Designing a minibinder against dissimilatory sulfite reductase subunit gamma

The target is sulfite reductase, dissimilatory-type subunit gamma, from Thermodesulfobacteriota.

Target sequence: MEAFTIGNEVAEFSGDGYLLKPELWTEEMAQQIASHVGIANLSENHWVVIHYVRGYWDKNRTSPLISQVSRSTRFRLDQLQALFPMGLARGACRIAGLPKPDGCV

Starting binder: SVLSKMRKEFIEFLDENGDFLFKELVEIYGNEEAARRILKYMKEFAKRLKNPEKGLEELEKLMKEYGEDDDEEVVKLLKKIAKQFIKELEEEN

Backbone model:
């Protein structure tokens, strides 16, 4: 389990690398998580996807289907794979500070 | 029809991206056999779905036909994915 300090609070992550308290998430934390999973710098295109999945989760308390991500962001799946080579669950959702997805088809 | 087109596109999406989707499901569920079954069920579900309002009934019929898997976690995940897919279809209309 890894941890960040945010002010006087420690952000804790599950053994799989997902933020345990999504409300502590910041964009600075997102960049630190991204660096840990192999994305040195989050581009504007990365942020489009990250904000989409986080917004969807805020509304629905679940992760969107991959087909929904592709349609809504207008990125083809090959573009999404290039942005997040480790996958959307281990990439975009982790970086967005969301709980582990339970269905990404 | 719009529904027929959306079903075909979803089926093609599953076929064209099967390796990626399989890896995503294995990462989430931790079980290769379950991931394979979920993809198979979703493909068959999409093929049979004519009326979104009856989508969950169609899923239950499909699961009954295949009837040999009692894994509660697979069943729960499949129902969740199907509900999201049905919601997507209804929002497109």
């Amino acid at each position: 389990m890894e941890a960040f300090t945010i002010g006087n609070e420690v952000a804790e992550f599950s053994g799989d690398g997902y933020l345990l308290k999504p409300e502590l998430w910041t964009e600075e934390m997102a960049q630190q998580i991204a660096s840990h999973v192999g994305i040195a710098n989050l581009s504007e295109n990365h942020w489009v996807v990250i904000h989409y999945v986080r917004g969807y989760w805020d509304k629905n308390r679940t992760s969107p289907l991959i087909s929904q991500v592709s349609r809504s962001t207008r990125f083809r799946l090959d573009q999404l794979q290039a942005l997040f080579p480790m996958g959307l669950a281990r990439g975009a959702c982790r970086i967005a500070g969301l709980p582990k997805p339970d269905g990404c088809v | 029809s719009v529904l027929s087109k959306m079903r075909k596109e979803f089926i093609e999406f599953l076929d064209e991206n099967g390796d990626f989707l399989f890896k995503e499901l294995v990462e989430i569920y931790g079980n290769e056999e379950a991931a394979r079954r979920i993809l198979k069920y979703m493909k068959e579900f999409a093929k049979r779905l004519k009326n979104p309002e009856k989508g969950l009934e169609e899923l239950e019929k499909l699961m009954k036909e295949y009837g040999e898997d009692d894994d509660e976690e697979v069943v729960k995940l499949l129902k969740k994915i199907a509900k999201q897919f049905i919601k997507e279809l209804e929002e497109e209309n």

All structures and binding effects described here are computed predictions, and none has been measured.

How would you classify the first round, L25Y, E27L, F85L and E88K: enhancing, neutral or detrimental? The binder's Glu27 and Glu88 form salt bridges with target Arg90 and Arg71, while its Leu25 and Phe85 only graze the target. The predicted effect is detrimental. No reliable pose emerges, but placing a lysine near Arg71 plausibly turns attraction into repulsion.

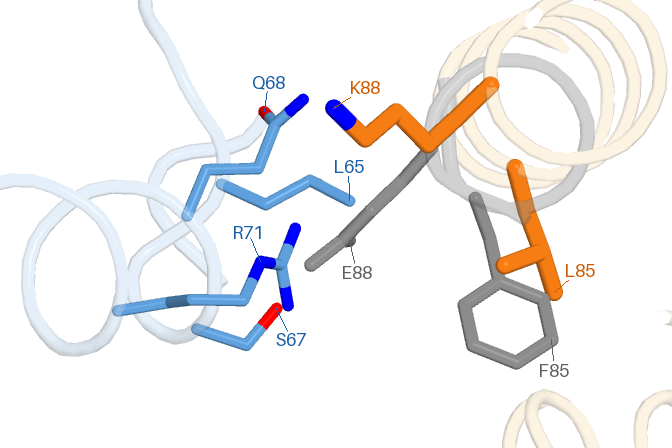
E88K and F85L appear with old side chains in gray, new ones in orange, and target Leu65, Gln68 and Arg71 in blue. Each close-up shows one of several predicted models, with close polar atoms joined by dashes; the text goes by what most predictions agree on, which may be fewer bonds.

True or false: E24V, I28W and K80R strengthen binding? Binder Glu24 hydrogen-bonds to the backbone of target Leu88 and Ala89, Ile28 rests against target Ala89 and Pro101, and Lys80 pairs with target Asp102. False; predicted binding weakens. The pose is uncertain, though a valine side chain cannot supply the glutamate's hydrogen bonds.

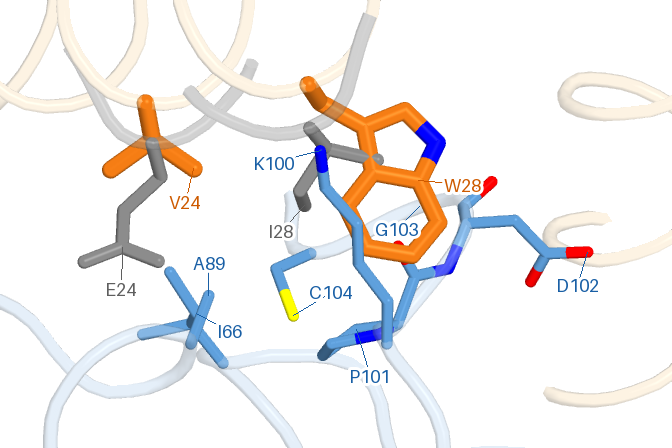
I28W and E24V are overlaid on the earlier pose beside target Ile66, Ala89 and Pro101.

Where do F20Y and E27L stand relative to the starting design? Binder Phe20 lies against target Ile66, Leu77 and Gln81, and Glu27 pairs with target Arg90. They are predicted to be about level, so the start stays. Tyrosine keeps the same neighbors, while leucine packs against Arg90 and hydrogen-bonds to it through the backbone, perhaps offsetting the lost salt bridge.

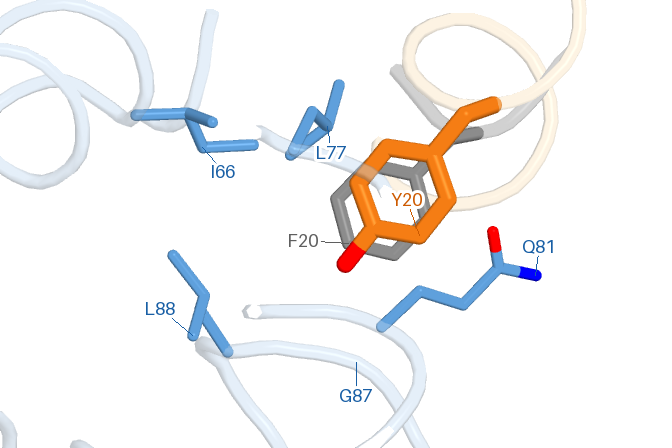
F20Y is shown with target Ile66, Leu77 and Gln81.

What is the verdict on F13Y, E24D, E27K and Q84L? Binder Phe13 covers target Ile66, Ser67 and Leu77, Gln84 hydrogen-bonds to target Tyr56 and Ser63, and the glutamates hold the target's backbone and Arg90. The prediction is strongly detrimental. No dependable pose results; aspartate may be too short to reach the backbone, and lysine may repel Arg90.

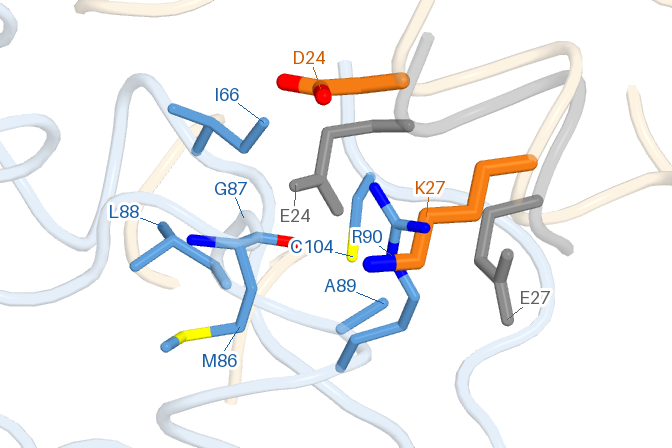
E24D and E27K are overlaid on the earlier pose near target Leu88, Ala89 and Arg90.

Are F13G, E88Y and E92Q enhancing, neutral or detrimental? Binder Phe13 sits on target Ile66 and Leu77, Glu88 pairs with target Arg71, and Glu92 has no lasting partner. Detrimental, by prediction. The binder cannot be placed reliably, but glycine removes a hydrophobic ring and may loosen the first helix.

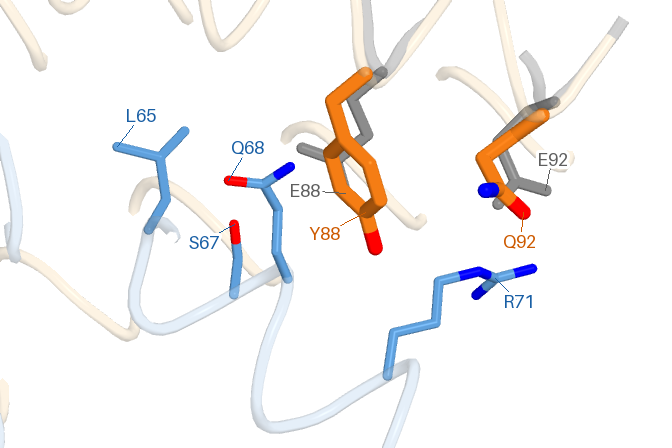
E88Y and E92Q are shown near target Gln68 and Arg71.

True or false: F10Y and Q84N strengthen binding? Binder Phe10, in the first helix, touches target Ser67, while Gln84, in the fourth, bonds to target Tyr56 and Ser63. True; predicted binding improves, and both substitutions carry forward. The binder's Tyr10 adds packing and a hydrogen bond to the backbone of target Val105, and Asn84 bonds to the backbone of target Ser63 and Gly103. Either may help secure the target's C-terminal tail.

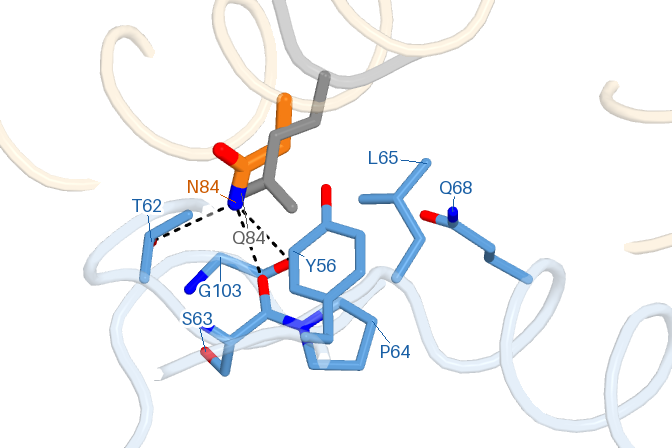
Q84N is shown among target Tyr56, Ser63, Leu65 and Gly103.

Where do F20Y, I28L and K76R stand against the best design so far? Binder Phe20 touches target Ile66, Leu77 and Gln81, Ile28 meets target Ala89, Lys100 and Pro101, and Lys76 has no steady partner. They come out ahead in the prediction and are kept. Binder Arg76 gains a salt bridge to target Asp102, and Leu28 adds packing against target Lys100. These seem likelier contributors than the tyrosine, whose contacts are unchanged.

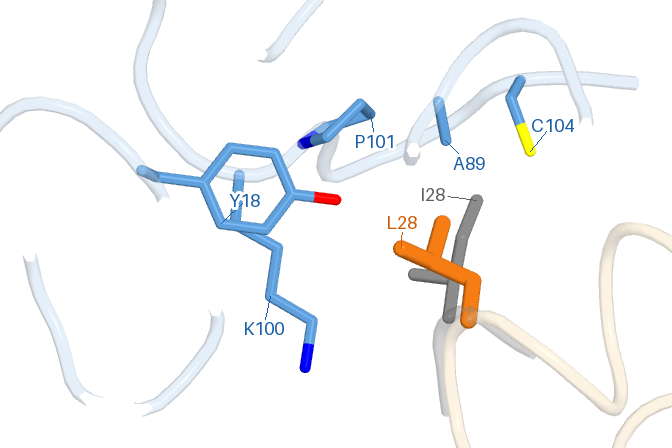
I28L is shown beside target Ala89, Lys100 and Pro101.

What is the verdict on Y20H, N84L and K87A? Binder Tyr20 leans on target Ile66, Leu77 and Gln81, while Asn84 and Lys87 hydrogen-bond to target Ser63 and Asn60. Detrimental, as computed. Histidine bonds to Gln81 but leaves Ile66, and the bonds to Ser63 and Asn60 vanish, probably costing more than is gained.

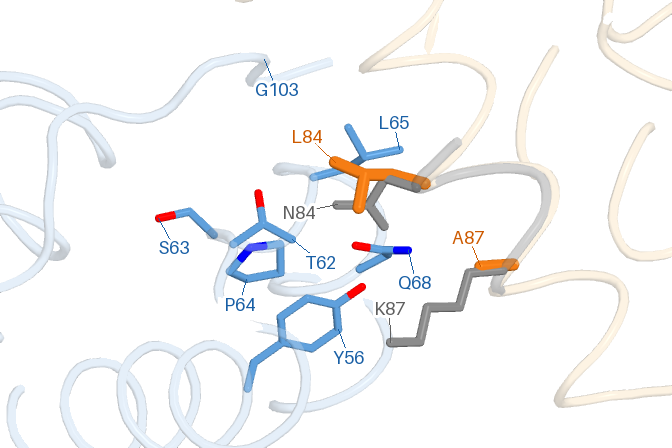
N84L and K87A are shown with target Tyr56, Ser63 and Leu65.

How would you classify L28F, L77K, K80R and E88K? Binder Leu28 meets target Ala89, Lys100 and Pro101, Leu77 and Lys80 touch target Asp102, and Glu88 engages target Gln68 and Arg71. The expected effect is severely detrimental. Arginine preserves the Asp102 salt bridge, but phenylalanine loses Pro101 and neither new lysine holds the target. Poor fit and repulsion from Arg71 may both contribute.

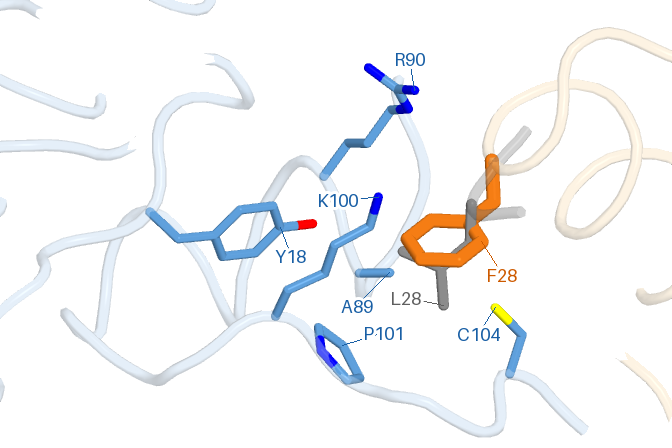
L28F is shown near target Ala89, Lys100 and Pro101.

True or false: L14R, Y29A and L39A strengthen binding? Binder Leu14 brushes target Val105, Leu39 packs against it from the second helix, and Tyr29 bonds to the backbone of target Pro101. False; modelled binding gets much weaker. None of the replacements keeps steady contact, the pose shifts, and binder Tyr10 also lets go of Val105. The larger, original side chains probably help cradle the target's tail.

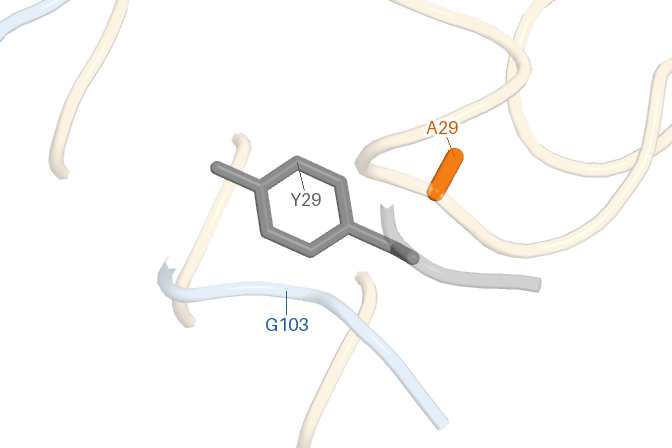
Y29A is shown near target Gly103, with the old binder overlaid on the new pose.

Where does a variant with E24W, E27Y, L28W and Y29R stand? These first-helix positions hold the target from Gly87 to Arg90 and at Lys100 and Pro101. It is predicted to fall far behind the best design so far. There is no trustworthy pose, though such bulky rings could crowd the site while removing polar contacts.

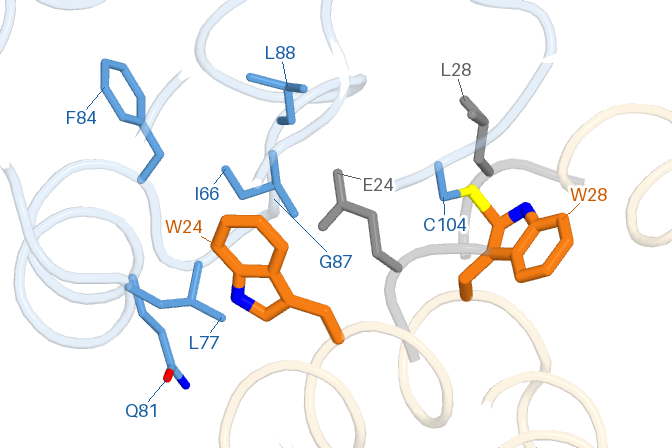
E24W and L28W are shown with target Ile66, Gly87, Leu88 and Cys104.

What is the verdict on E27G, L77A, K80G and K87I? Binder Glu27 pairs with target Arg90, Leu77 and Lys80 contact target Asp102, and Lys87 bonds to target Asn60. Beneficial, the prediction says, and all four carry forward. Binder Ile87 packs against target Tyr56 and Asn60, while binder Ala77, Leu28 and Tyr29 meet target Gly103. Smaller side chains may let the tail settle differently, outweighing the lost salt bridges.

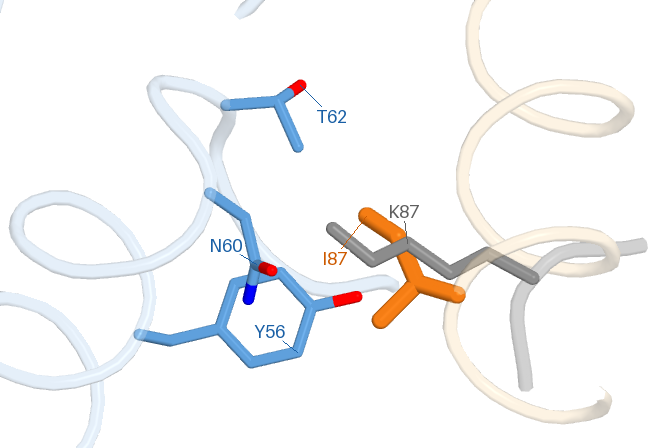
K87I is shown beside target Tyr56, Asn60 and Thr62.

Are Y10S, N17Y, I81Y and N84M enhancing, neutral or detrimental? Binder Tyr10 now touches target Leu65, Ile81 grazes it, Asn17 meets target Leu77, and Asn84 bonds to target Tyr56 and Ser63. The computed effect is strongly detrimental. The new tyrosines and methionine find packing, but serine has no steady contact and the asparagine's hydrogen bonds disappear. The packing apparently cannot repay those losses.

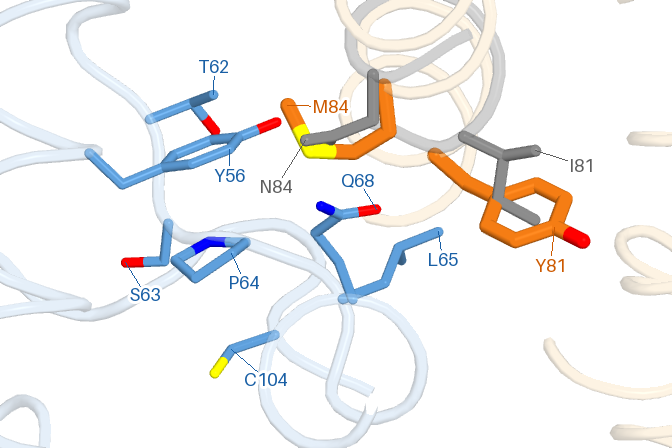
N84M and I81Y are shown with target Ser63, Pro64 and Leu65.

True or false: G18M, N31D, E88G and L89V strengthen binding? Of these binder residues, only Glu88 has steady partners, target Gln68 and Arg71. True; binding is predicted to improve, and all four are kept. None of the new residues makes firm contact, although binder Asn84 gains contacts with target Tyr56 and Gln68. The contacts do not clearly explain the gain; methionine might steady the first helix better than glycine.

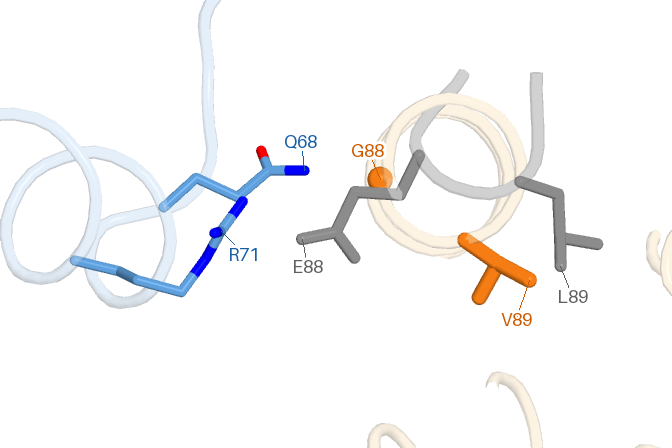
E88G and L89V are shown near target Gln68 and Arg71.

Where do K23R and L39V leave the design? Binder Lys23 has no regular partner, and Leu39 presses against target Val105. Behind the best design so far, by prediction. Neither replacement holds the target, and binder Tyr29 loses its bond to target Gly103. Valine is probably too short to support the tail.

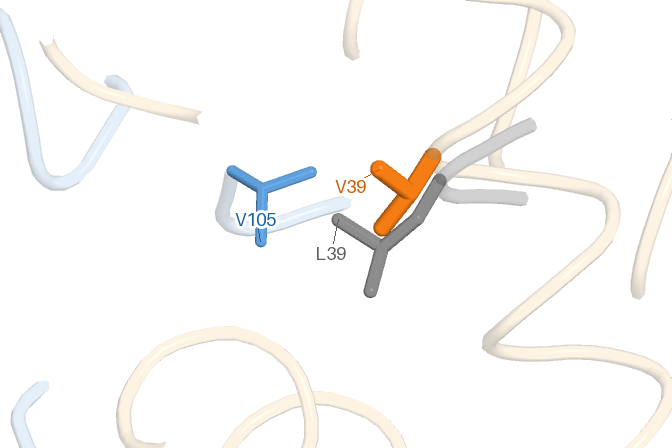
L39V is shown with target Val105.

What is the verdict on F13Y, Y20M, L39F and F85L? Binder Phe13 and Tyr20 share target Ile66 and Leu77, Leu39 meets target Val105, and Phe85 skims target Leu65. Strongly detrimental, as modelled. The new tyrosine bonds to the backbone of target Ser67 and the leucine packs against Leu65, but positions 13 and 20 both lose Ile66, and position 39 loses Val105. Shape seems to matter here as well as hydrophobicity.

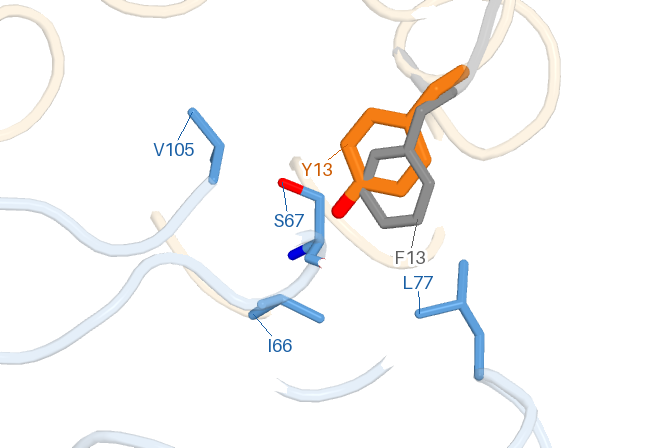
F13Y is shown beside target Ile66, Ser67 and Leu77.

How would you classify R7K, L14I and K61A? Binder Leu14 lightly touches target Val105, while Arg7 and Lys61 lack lasting contacts. The predicted effect is neutral, and the substitutions are not kept. None of the replacements engages the target, which may be why little changes.

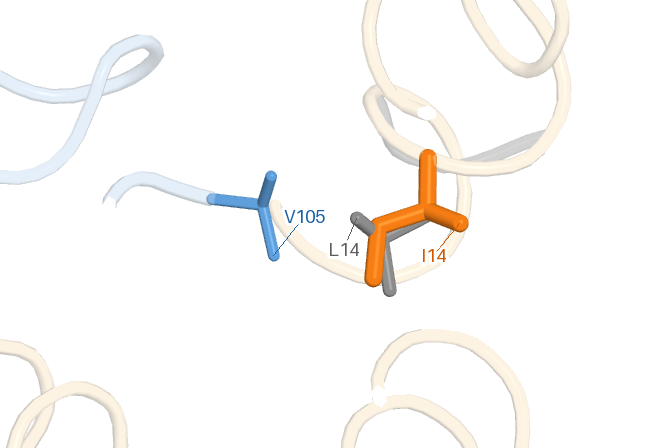
L14I is shown near target Val105.

True or false: Y20L, L28V, N84Q and I87T strengthen binding? Binder Tyr20 covers target Ile66, Leu77 and Gln81, Leu28 meets the target's tail, Asn84 bonds to target Tyr56, Thr62 and Ser63, and Ile87 touches target Asn60. False; expected binding weakens. Threonine keeps Asn60, but leucine retains only Leu77, valine hardly reaches the target, and glutamine trades Tyr56 and Thr62 for target Gly103. Side-chain length probably matters in both directions.

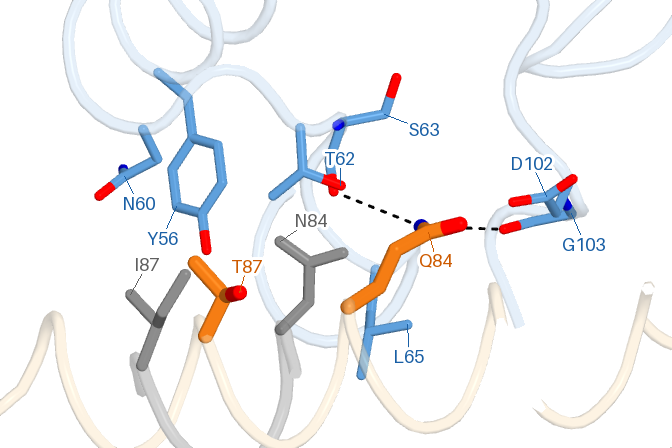
N84Q and I87T are shown with target Tyr56, Asn60, Thr62 and Ser63.

Where does a round with N17I, G80R, N84Y and E92Y stand? Binder Asn17 touches target Leu77, Gly80 grazes target Asp102, Asn84 bonds around target Ser63, and Glu92 now pairs with target Arg71. It is predicted to trail the best design so far by a wide margin. No pose is convincing, but tyrosine may not fit the asparagine's polar niche.

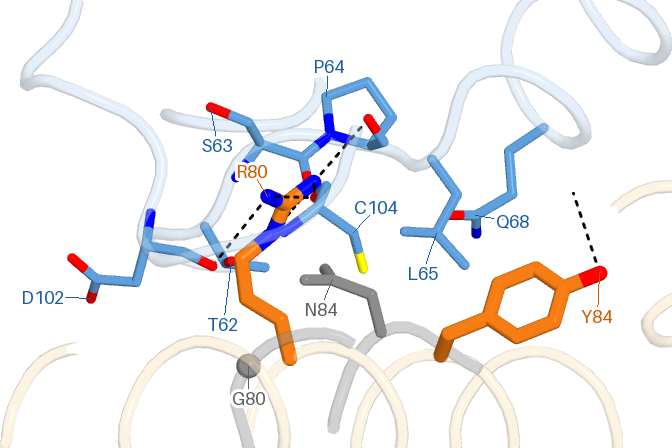
N84Y and G80R are shown near target Ser63, Leu65 and Asp102.

The best design overall, predicted to be far better than the start and with a confidently modelled interface, is: SVLSKMRKEYIEFLDENMDYLFKELVGLYGDEEAARRILKYMKEFAKRLKNPEKGLEELEKLMKEYGEDDDEEVVRALKGIAKNFIIGVEEEN

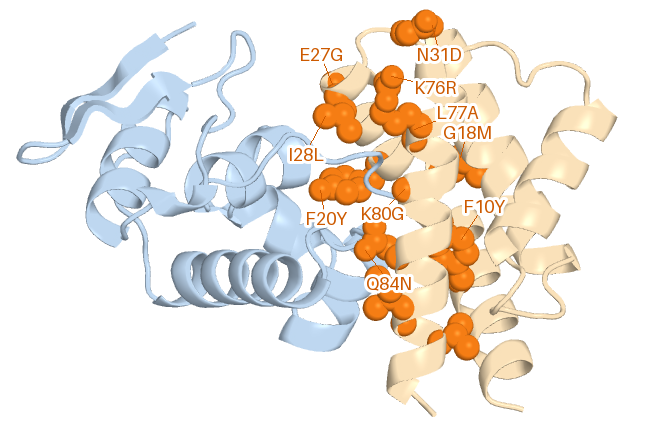
The whole complex shows the target in pale blue, the binder in pale orange, and side chains that differ from the start as orange spheres.

The predictions favor a binder whose first helix covers target Ile66 and Leu77 with aromatic rings, Phe13 and Tyr20, and offers Glu24 to the backbone of target Leu88. They also favor cradling the target's tail, Gly103 to Val105, with the binder's hydrophobic Leu21, Leu25, Leu28, Leu39 and Ile81, while its Tyr10 and Tyr29 hydrogen-bond to the tail's backbone. On the fourth helix they favor a short amide, Asn84, beside target Tyr56, Thr62 and Ser63. Around it, binder Arg76, Ile87, Glu91 and Glu92 meet target Asp102, Asn60, Lys59 and Arg71, respectively.

Because the substitutions come in groups, individual preferences remain inferences. The binder's original salt bridges at 27, 80 and 88 appear dispensable. The predictions argue against lysine at 27 or 88, large rings at 28, longer or hydrophobic side chains at 84, and replacing the binder's Phe13, Glu24 or Leu39.